# Designing a minibinder against the Rlx protein from Eubacteriales

Target sequence: MFTHNLHNFSELEDRIALLHMQQKEVNTSVVSLESQIRHLREMLKYAEQYQKNKIYDDHYKSSKDPDRYFRKYESQIILFAGAEHILQENGMDLKHLNSDKLQEQIADLISRKESLNTQYVSFKQEIKELELIHQNLSKYLKQDAPEIQRSSHNKLPSL

Starting binder: EEDFEFLENMSIKELVKFLSKAFRRRGKKLLRKAFKIAIKEAKKRGMSPSEFFDELEEMLAKR

The two are predicted to dock like this:
């Protein structure tokens, strides 16, 4: 009976350690997804500016008086050129630029992040429950068996 | 013209104004070079390309 309680205590500690590891892995994945979402939202912003202002650049190229046309639409042409530059620096294919596809990619990443957050919450709740059990069991064993503390130390290696 | 030295001493407002003038003087060829340099300088000052573009957009909207 006494040896059986030591085995169960060690198994509980191992389970808690595994859950912390899994929670950390999920959190790392969430952070990575957040970075990717931020990047794609920036690309969407530039893609929308590029697409919005492309007509002014096209008209400038075909204008009879390009200098007068530029003075009238200076802001739009400059913003087009800036968005074009940044999109190219980030390896975007301007010929096949598709804002709807970028939005779909962002939505997919958000859905994956939400699924991982659900797992994170589930791990957090299970850890909380098992840590309460561990605390209560530790208190019980300390009251009845000082030797259990030595056995516990030997069965829970550091990670 | 010493584009690098001139750009290095400019505020963000002055860089935005220079970009407008660069297009008028030499067209899109100089504008693209000026953007590359301006973003490089913004990074040296701790400003991301996104922050620089936001400043540019705000300055242009005031016209």
């Amino acid at each position: 009976m006494f040896t059986h309680n030591l085995h169960n205590f060690s198994e509980l500690e191992d389970r808690i350690a595994l859950l912390h590891m899994q929670q950390k892995e999920v959190n790392t994945s969430v952070v990575s997804l957040e970075s990717q979402i931020r990047h794609l939202r920036e690309m969407l912003k530039y893609a929308e500016q590029y697409q919005k202002n492309k007509i002014y650049d096209d008209h400038y190229k075909s204008s009879k008086d390009p200098d007068r046309y530029f003075r009238k639409y200076e802001s739009q042409i400059i913003l087009f050129a800036g968005a074009e530059h940044i999109l190219q620096e980030n390896g975007m294919d301007l010929k096949h630029l598709n804002s709807d596809k970028l939005q779909e990619q962002i939505a997919d990443l958000i859905s994956r992040k939400e699924s991982l957050n659900t797992q994170y919450v589930s791990f957090k709740q299970e850890i909380k429950e098992l840590e309460l059990i561990h605390q209560n069991l530790s208190k019980y064993l300390k009251q009845d068996a000082p030797e259990i503390q030595r056995s516990s130390h030997n069965k829970l290696p550091s990670l | 013209e010493e584009d690098f030295e001139f750009l290095e001493n400019m505020s963000i407002k002055e860089l935005v104004k220079f970009l407008s003038k660069a297009f008028r003087r030499r067209g899109k060829k100089l504008l693209r070079k000026a953007f590359k340099i301006a973003i490089k300088e913004a990074k040296k000052r701790g400003m991301s390309p996104s922050e620089f573009f936001d400043e540019l957009e705000e300055m242009l909207a005031k016209r």

All structures and outcomes here were computed, and no affinity was measured.

## Round 1: Leu60Asn

Leu60, in the binder's helix 4, lay against the target's Ser75, Ile78 and Leu79. With asparagine there, the binder was predicted to bind worse, so the starting design remained the baseline. The variant could not be placed reliably, probably because a polar amide suited this largely hydrophobic patch poorly.

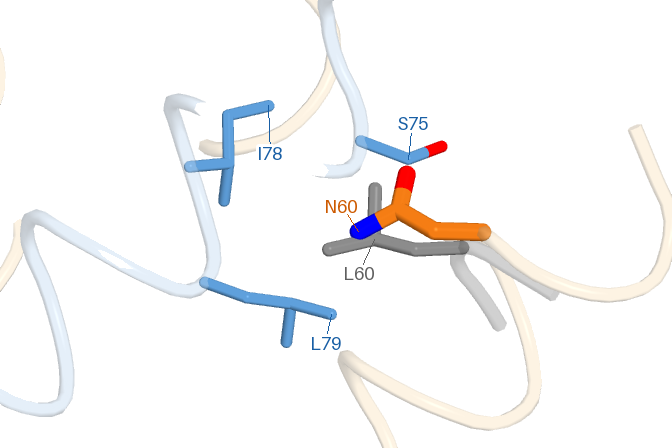
Leu60Asn beside target Ser75, Ile78 and Leu79, with the old side chain gray, the new one orange and target residues blue. Dashes in these pictures mark polar contacts in a single prediction; some don't hold up in repeat predictions, and the text doesn't count them.

## Round 2: Phe35Trp

Phe35, in binder helix 3, rested on the target's Ala81, Gly82 and His85. The binder bearing tryptophan was modelled to engage more tightly and became the baseline. The indole covered target Ile78, Ala81 and Gly82 and hydrogen-bonded to Ile78's backbone, while binder Leu56 lost its contact with Ile78. Small target side chains likely left room for a broad ring with a hydrogen-bond donor.

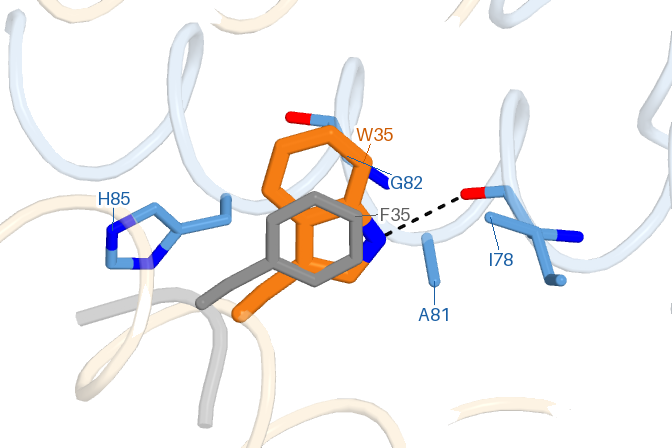
Phe35Trp with target Ile78, Ala81, Gly82 and His85.

## Round 3: Asp54Tyr

Asp54, in binder helix 4, formed a salt bridge with target Lys45. Where tyrosine replaced it, predicted affinity fell steeply, and the baseline stood. No dependable pose emerged; losing the negative charge while adding bulk was a plausible cause.

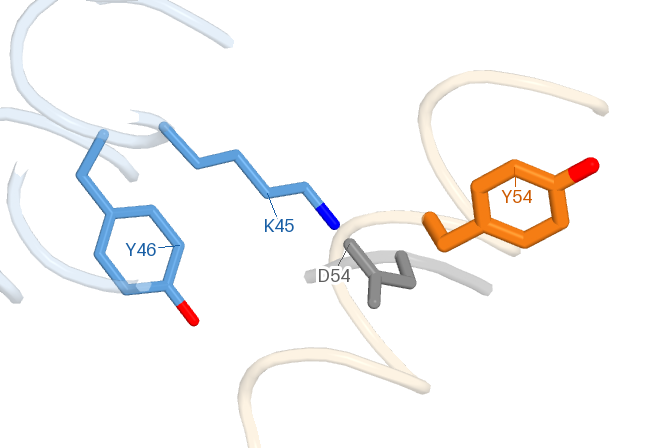
Asp54Tyr near target Lys45 and Tyr46.

## Round 4: Trp35Thr

The binder's Trp35 covered target Ile78, Ala81 and Gly82 and bonded to Ile78's backbone. With threonine substituted, the binder was expected to bind far worse, so tryptophan stayed. The complex was too uncertain to interpret, but threonine was presumably too short to cover that surface or reach the backbone.

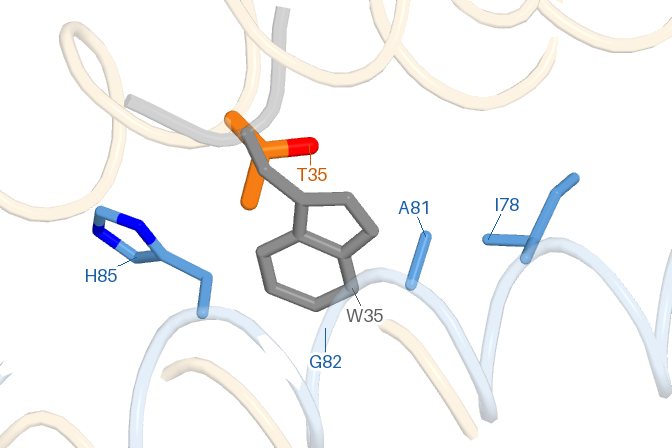
Trp35Thr with target Ile78, Ala81, Gly82 and His85.

## Round 5: Asp54Met

This replacement also concerned binder Asp54, the partner of target Lys45. The methionine variant engaged less tightly than the baseline in the prediction and was set aside. Met54 only grazed Lys45; binder Ser50 gained contact with target Glu42, while binder Leu31 lost target Ile77. Both uncharged replacements had fared worse, suggesting that the salt bridge mattered.

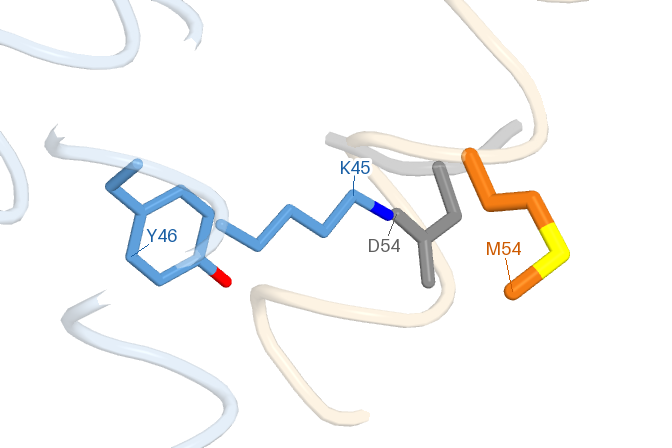
Asp54Met beside target Lys45 and Tyr46.

## Round 6: Arg32Leu

Arg32, in binder helix 3, made a salt bridge with target Glu84. With leucine in its place, computed affinity dropped sharply, and arginine was retained. Without a trustworthy pose, the contacts could not show whether the position needed a charge or merely suited leucine badly.

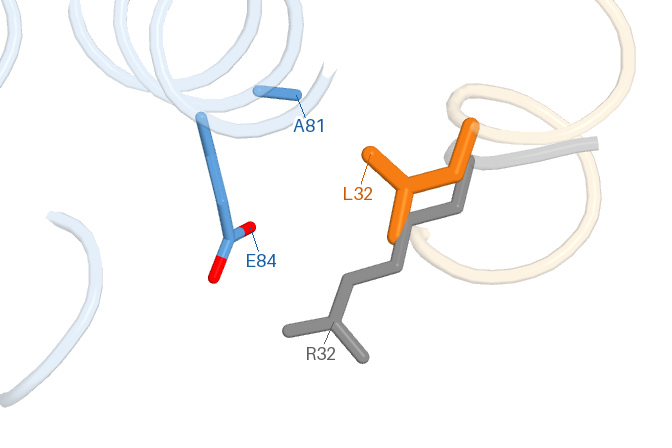
Arg32Leu near target Ala81 and Glu84.

## Round 7: Phe23Trp

Phe23, in binder helix 2, touched target Ile78 in the baseline. Given tryptophan, the binder was predicted to bind worse, and phenylalanine stayed. Trp23 lay against target Tyr60, Phe70 and Ile77, while binder Leu31 lost Ile77. The larger ring may have crowded out its neighbour.

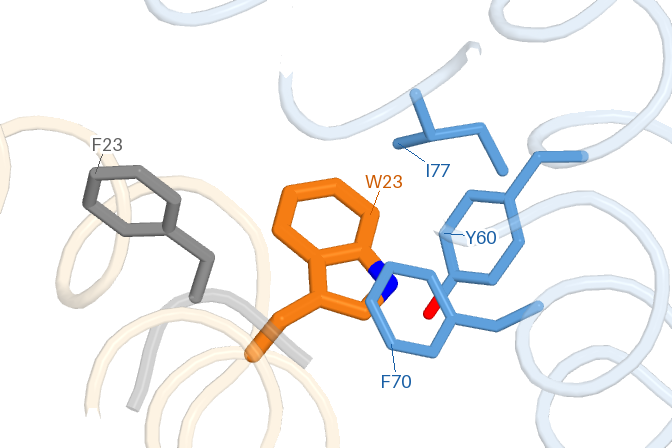
Phe23Trp with target Tyr60, Phe70 and Ile77, the old binder laid onto the new pose.

## Round 8: Phe53Tyr

Phe53, in binder helix 4, nestled among the target's Tyr46, Gln49, Leu79, Gly82, Ala83 and Ile86. The tyrosine variant was modelled to engage more tightly and became the baseline. It kept that packing and added hydrogen bonds to target Gln49 and the backbone of Leu79. The hydroxyl apparently found polar partners without disturbing the ring's fit.

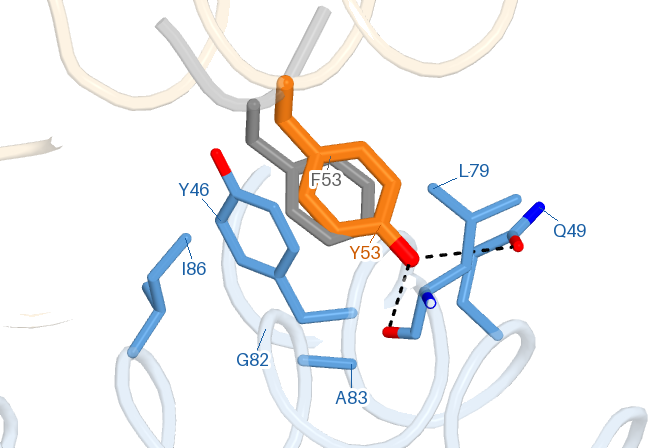
Phe53Tyr among target Tyr46, Gln49, Leu79, Gly82, Ala83 and Ile86.

## Round 9: Glu57Asn

Glu57, in binder helix 4, leaned on target Leu79. Where asparagine replaced it, predicted affinity was roughly preserved, and the baseline kept glutamate. Asn57 still touched Leu79, although binder Tyr53 lost its hydrogen bond to target Gln49. Neither that bond nor the charge seemed essential.

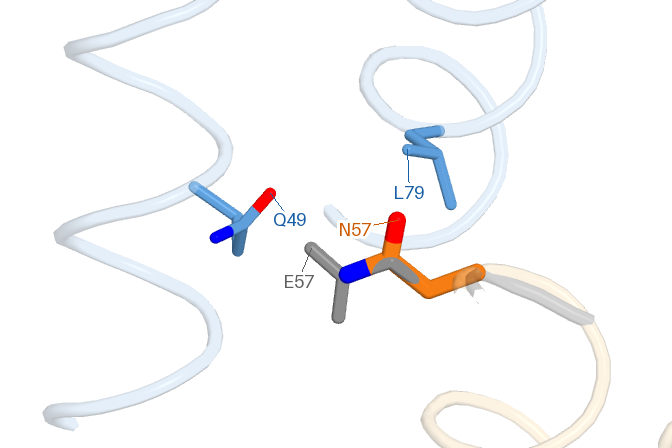
Glu57Asn beside target Gln49 and Leu79.

## Round 10: Leu31Glu

Leu31, in binder helix 3, sat against target Ile77, Ile78 and Ala81. With glutamate there, the binder was expected to bind worse, so leucine remained. Glu31 left that patch and merely brushed target Tyr60. Binder Phe23 and Arg26 gained contacts, but the bonds from binder Lys28 to target Asp57 and binder Tyr53 to target Gln49 disappeared. The cost of burying a carboxylate probably shifted the interface.

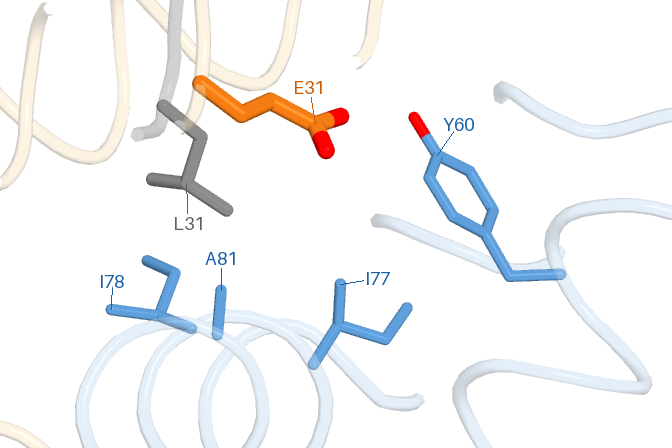
Leu31Glu with target Tyr60, Ile77, Ile78 and Ala81.

## Round 11: Phe23Ser/Leu31Gln/Ile39Phe/Leu56Phe

Binder Phe23 touched target Phe70, and binder Leu31 covered target Ile77, Ile78 and Ala81. Binder Ile39 (helix 3) skimmed target His85, Ile86 and Glu89, as binder Leu56 (helix 4) did Ile78. The combined variant was predicted to engage far less tightly and was discarded.

Ser23 met target Phe70 and Ile78, Phe39 met His85 and Ile86, and Phe56 met Ile78, but Gln31 hardly reached the target. Polarity at binder position 31 was again a suspect, though no replacement was isolated.

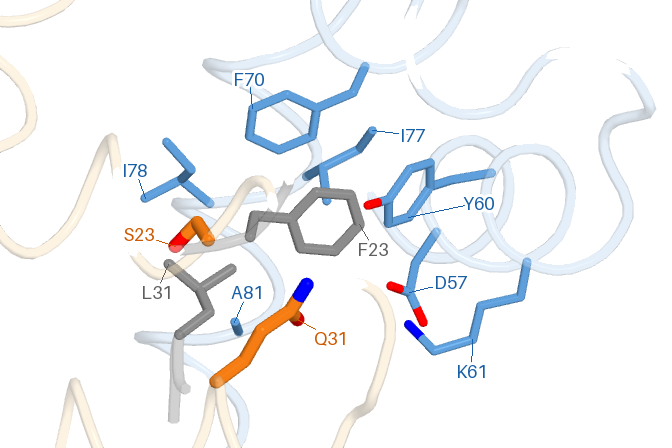
Phe23Ser/Leu31Gln near target Tyr60, Phe70, Ile77, Ile78 and Ala81.

## Round 12: Glu1Ser/Arg32Ile/Met47Ile/Pro49Val

The binder's loop residues Glu1 and Met47 had no stable target contact, nor by now did Arg32. Binder Pro49, in helix 4, grazed target Tyr46 and Ile86. With these replacements, computed affinity climbed, and all entered the baseline.

Ile32 settled on target Ala81 and Val49 on Ile86, while Ser1 and Ile47 made no lasting contact. Binder Ser50 gained a backbone hydrogen bond with target Lys45, and binder Glu57 replaced Tyr53 in bonding to target Gln49. Extra hydrophobic packing may have helped, but credit could not be divided. Position 32 evidently could do without a charge, leaving the leucine result unexplained.

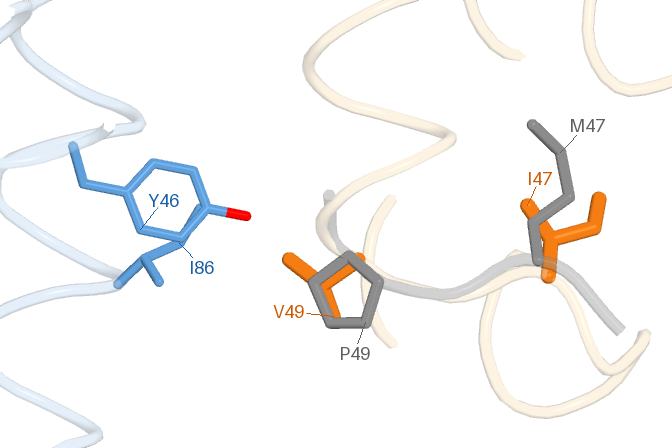
Met47Ile/Pro49Val near target Tyr46 and Ile86.

## Round 13: Phe23His/Lys28Tyr/Leu31Phe/Glu57Leu

Binder Phe23 touched target Phe70 and Ile78, and binder Leu31 touched Ile78 and Ala81. Binder Lys28, in helix 3, paired with target Asp57 and lay by Tyr60 and the like-charged Lys61. Binder Glu57 met target Gln49 and Leu79. So altered, the binder was predicted to bind far worse, and the baseline held.

His23 bonded to target Glu74, Tyr28 met Tyr60, Phe70 and Ile77, Phe31 kept only Ile78, and Leu57 only Leu79. Binder Lys28 and Arg24's salt bridges were gone, though binder Lys43 gained one. Binder Trp35 moved from target Ile78 to His85, suggesting that the replacements together had dislodged an anchor.

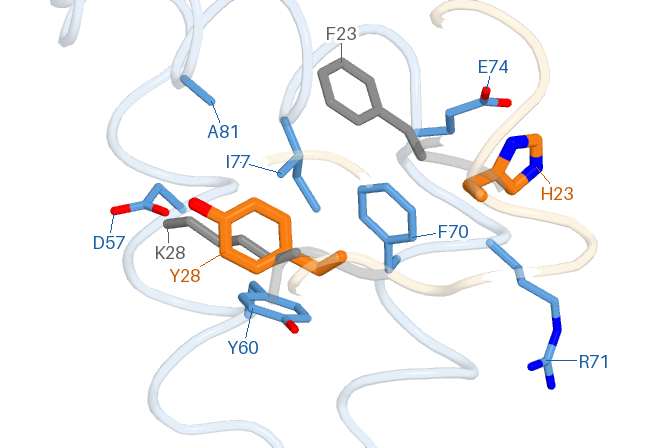
Phe23His/Lys28Tyr near target Asp57, Tyr60, Phe70, Glu74 and Ile77.

## Round 14: Glu55Met

Glu55, in binder helix 4, made no consistent target contact. The methionine variant was modelled to engage about as tightly as the baseline and was not adopted. Met55 also stayed clear of the target, which probably explained the indifference.

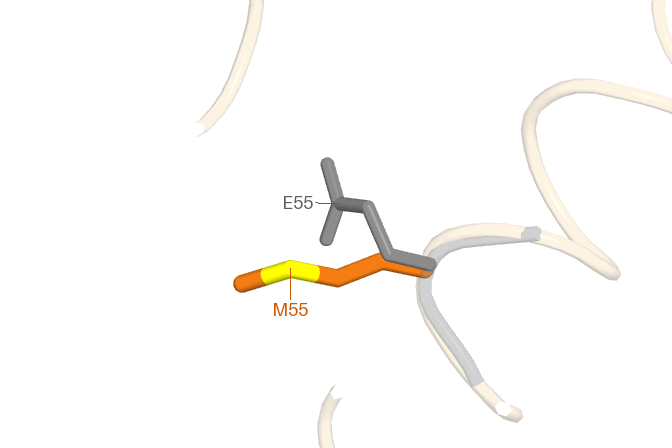
Glu55Met, with no target residue near enough to draw.

## Round 15: Phe23Tyr/Ser50Tyr/Glu57Ile/Leu60Tyr

Ser50, in binder helix 4, touched target Glu42 and hydrogen-bonded with Lys45 and Tyr46. Binder Phe23 met target Phe70 and Ile78, binder Glu57 met Gln49 and Leu79, and binder Leu60 met Ser75, Ile78 and Leu79. Where all were replaced, predicted affinity plunged, leaving the baseline unchanged. No credible pose was found; tyrosine may have overfilled position 50 or 60.

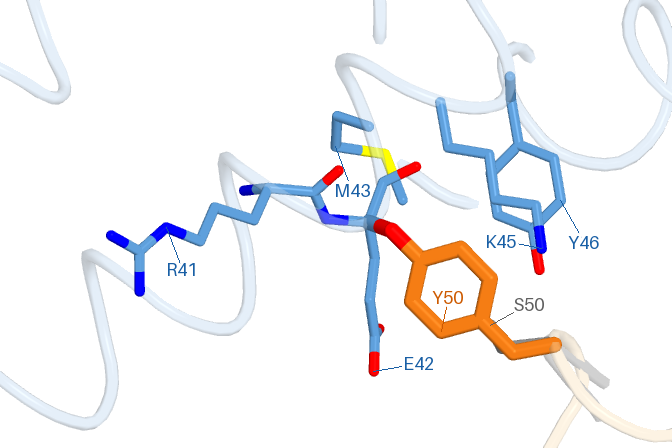
Ser50Tyr beside target Glu42, Lys45 and Tyr46.

## Round 16: Leu60Ile

Binder Leu60 still spanned target Ser75, Ile78 and Leu79. With its isomer substituted, the binder was expected to bind far worse, so leucine stayed. Ile60 touched only Ser75. Branching nearer the backbone probably put the hydrophobic pair out of reach, so shape seemed to matter as well as hydrophobicity.

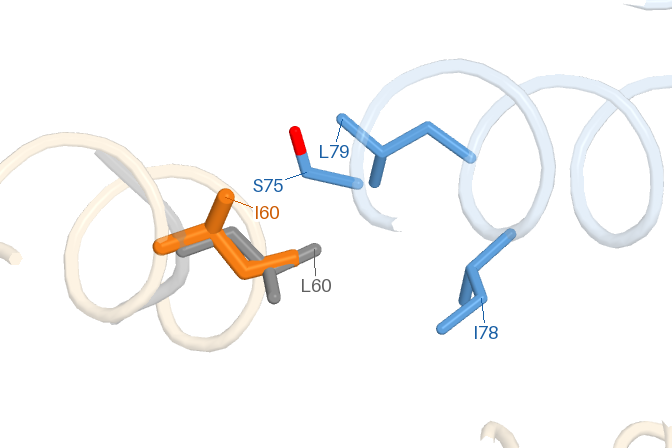
Leu60Ile with target Ser75, Ile78 and Leu79.

## Round 17: Arg24Tyr/Lys28Leu/Leu60Lys/Arg63Gln

Binder Arg24 (helix 2) and the terminal Arg63 formed salt bridges with target Glu74, as binder Lys28 did with Asp57. Binder Leu60 occupied its usual patch. The variant was predicted to engage far less tightly and was dropped. Its placement was uncertain; removing those charge pairs and putting lysine against hydrophobic residues could both have contributed.

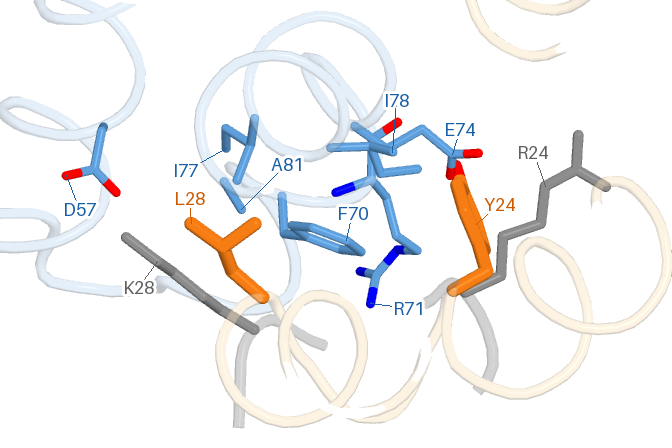
Arg24Tyr/Lys28Leu near target Asp57, Phe70 and Glu74, the variant laid onto the earlier design's pose.

## Round 18: Leu30Gly

Leu30, in binder helix 3, had no persistent target contact. With glycine there, computed affinity rose, and the variant became the baseline. Gly30 made no stable contact either, and binder Arg24 lost its salt bridge with target Glu74. The contacts did not explain the gain.

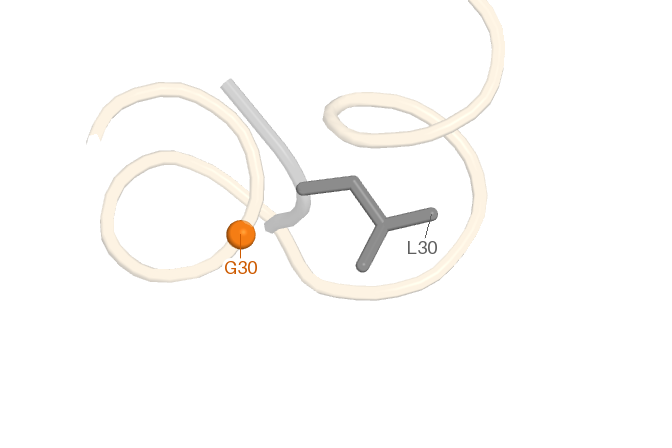
Leu30Gly, with no target residue close enough to show.

## Round 19: Phe23Ile/Arg24Phe/Ser50Val/Leu60Ala

Binder Phe23 now lay on target Tyr60, Phe70 and Ile77, and binder Arg24 on Phe70. Binder Ser50 met target Glu42, Lys45 and Tyr46, while binder Leu60 added a backbone hydrogen bond with target Ser75 to its packing. Given these replacements, the binder was predicted to bind far worse, and the baseline stood. No reliable pose resulted. Shortening Leu60 and losing Ser50's hydroxyl were plausible causes, neither tested alone.

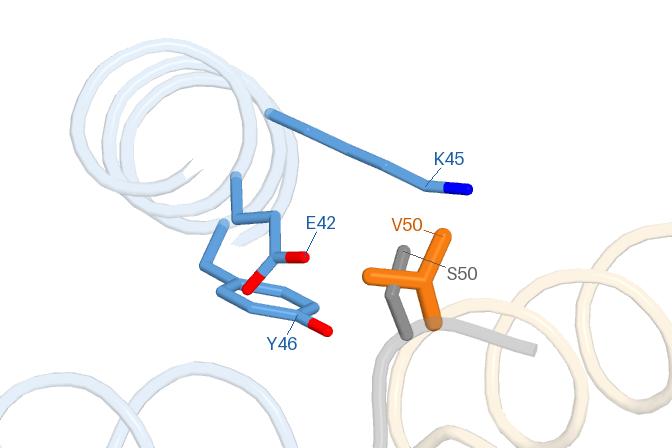
Ser50Val beside target Glu42, Lys45 and Tyr46.

## The resulting design

The best design came from round 18 and carried Glu1Ser/Leu30Gly/Arg32Ile/Phe35Trp/Met47Ile/Pro49Val/Phe53Tyr. It was predicted to bind far better than the starting binder, with a confidently modelled interface.

Final binder: SEDFEFLENMSIKELVKFLSKAFRRRGKKGLIKAWKIAIKEAKKRGISVSEFYDELEEMLAKR

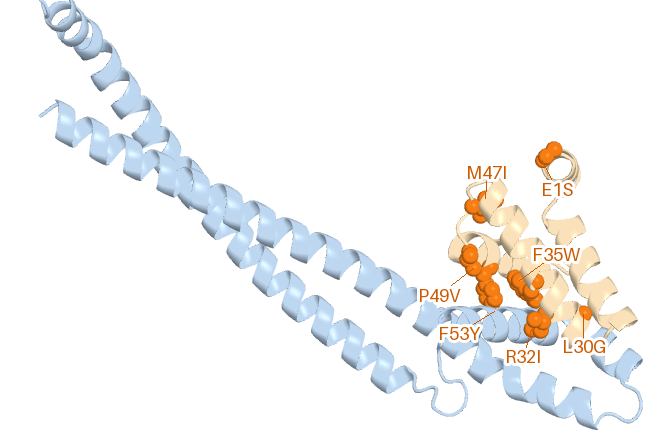
The final complex, target pale blue and binder pale orange, with side chains that differ from the start as orange spheres.

## What this target wants from a binder

The predictions favored hydrophobic cover of the target helix running from Ser75 to Ile86. Binder Trp35 and Tyr53 anchored it, each combining ring packing with a hydrogen bond to the target's backbone. Leucine suited binder positions 31 and 60, and phenylalanine suited position 23, beside target Phe70.

Around this core, the predictions favored binder Asp54 opposite target Lys45. Support for binder Ser50, Lys28, Ile32 and Val49 was weaker, since those positions changed to or from these residues only in combination. Binder position 55 tolerated methionine, and position 57 tolerated asparagine.

The predictions argued against a small side chain at binder position 35, a polar one at 31, an uncharged one at 54, tryptophan at 23 and leucine at 32. At position 60, even leucine's isomer was a poor substitute.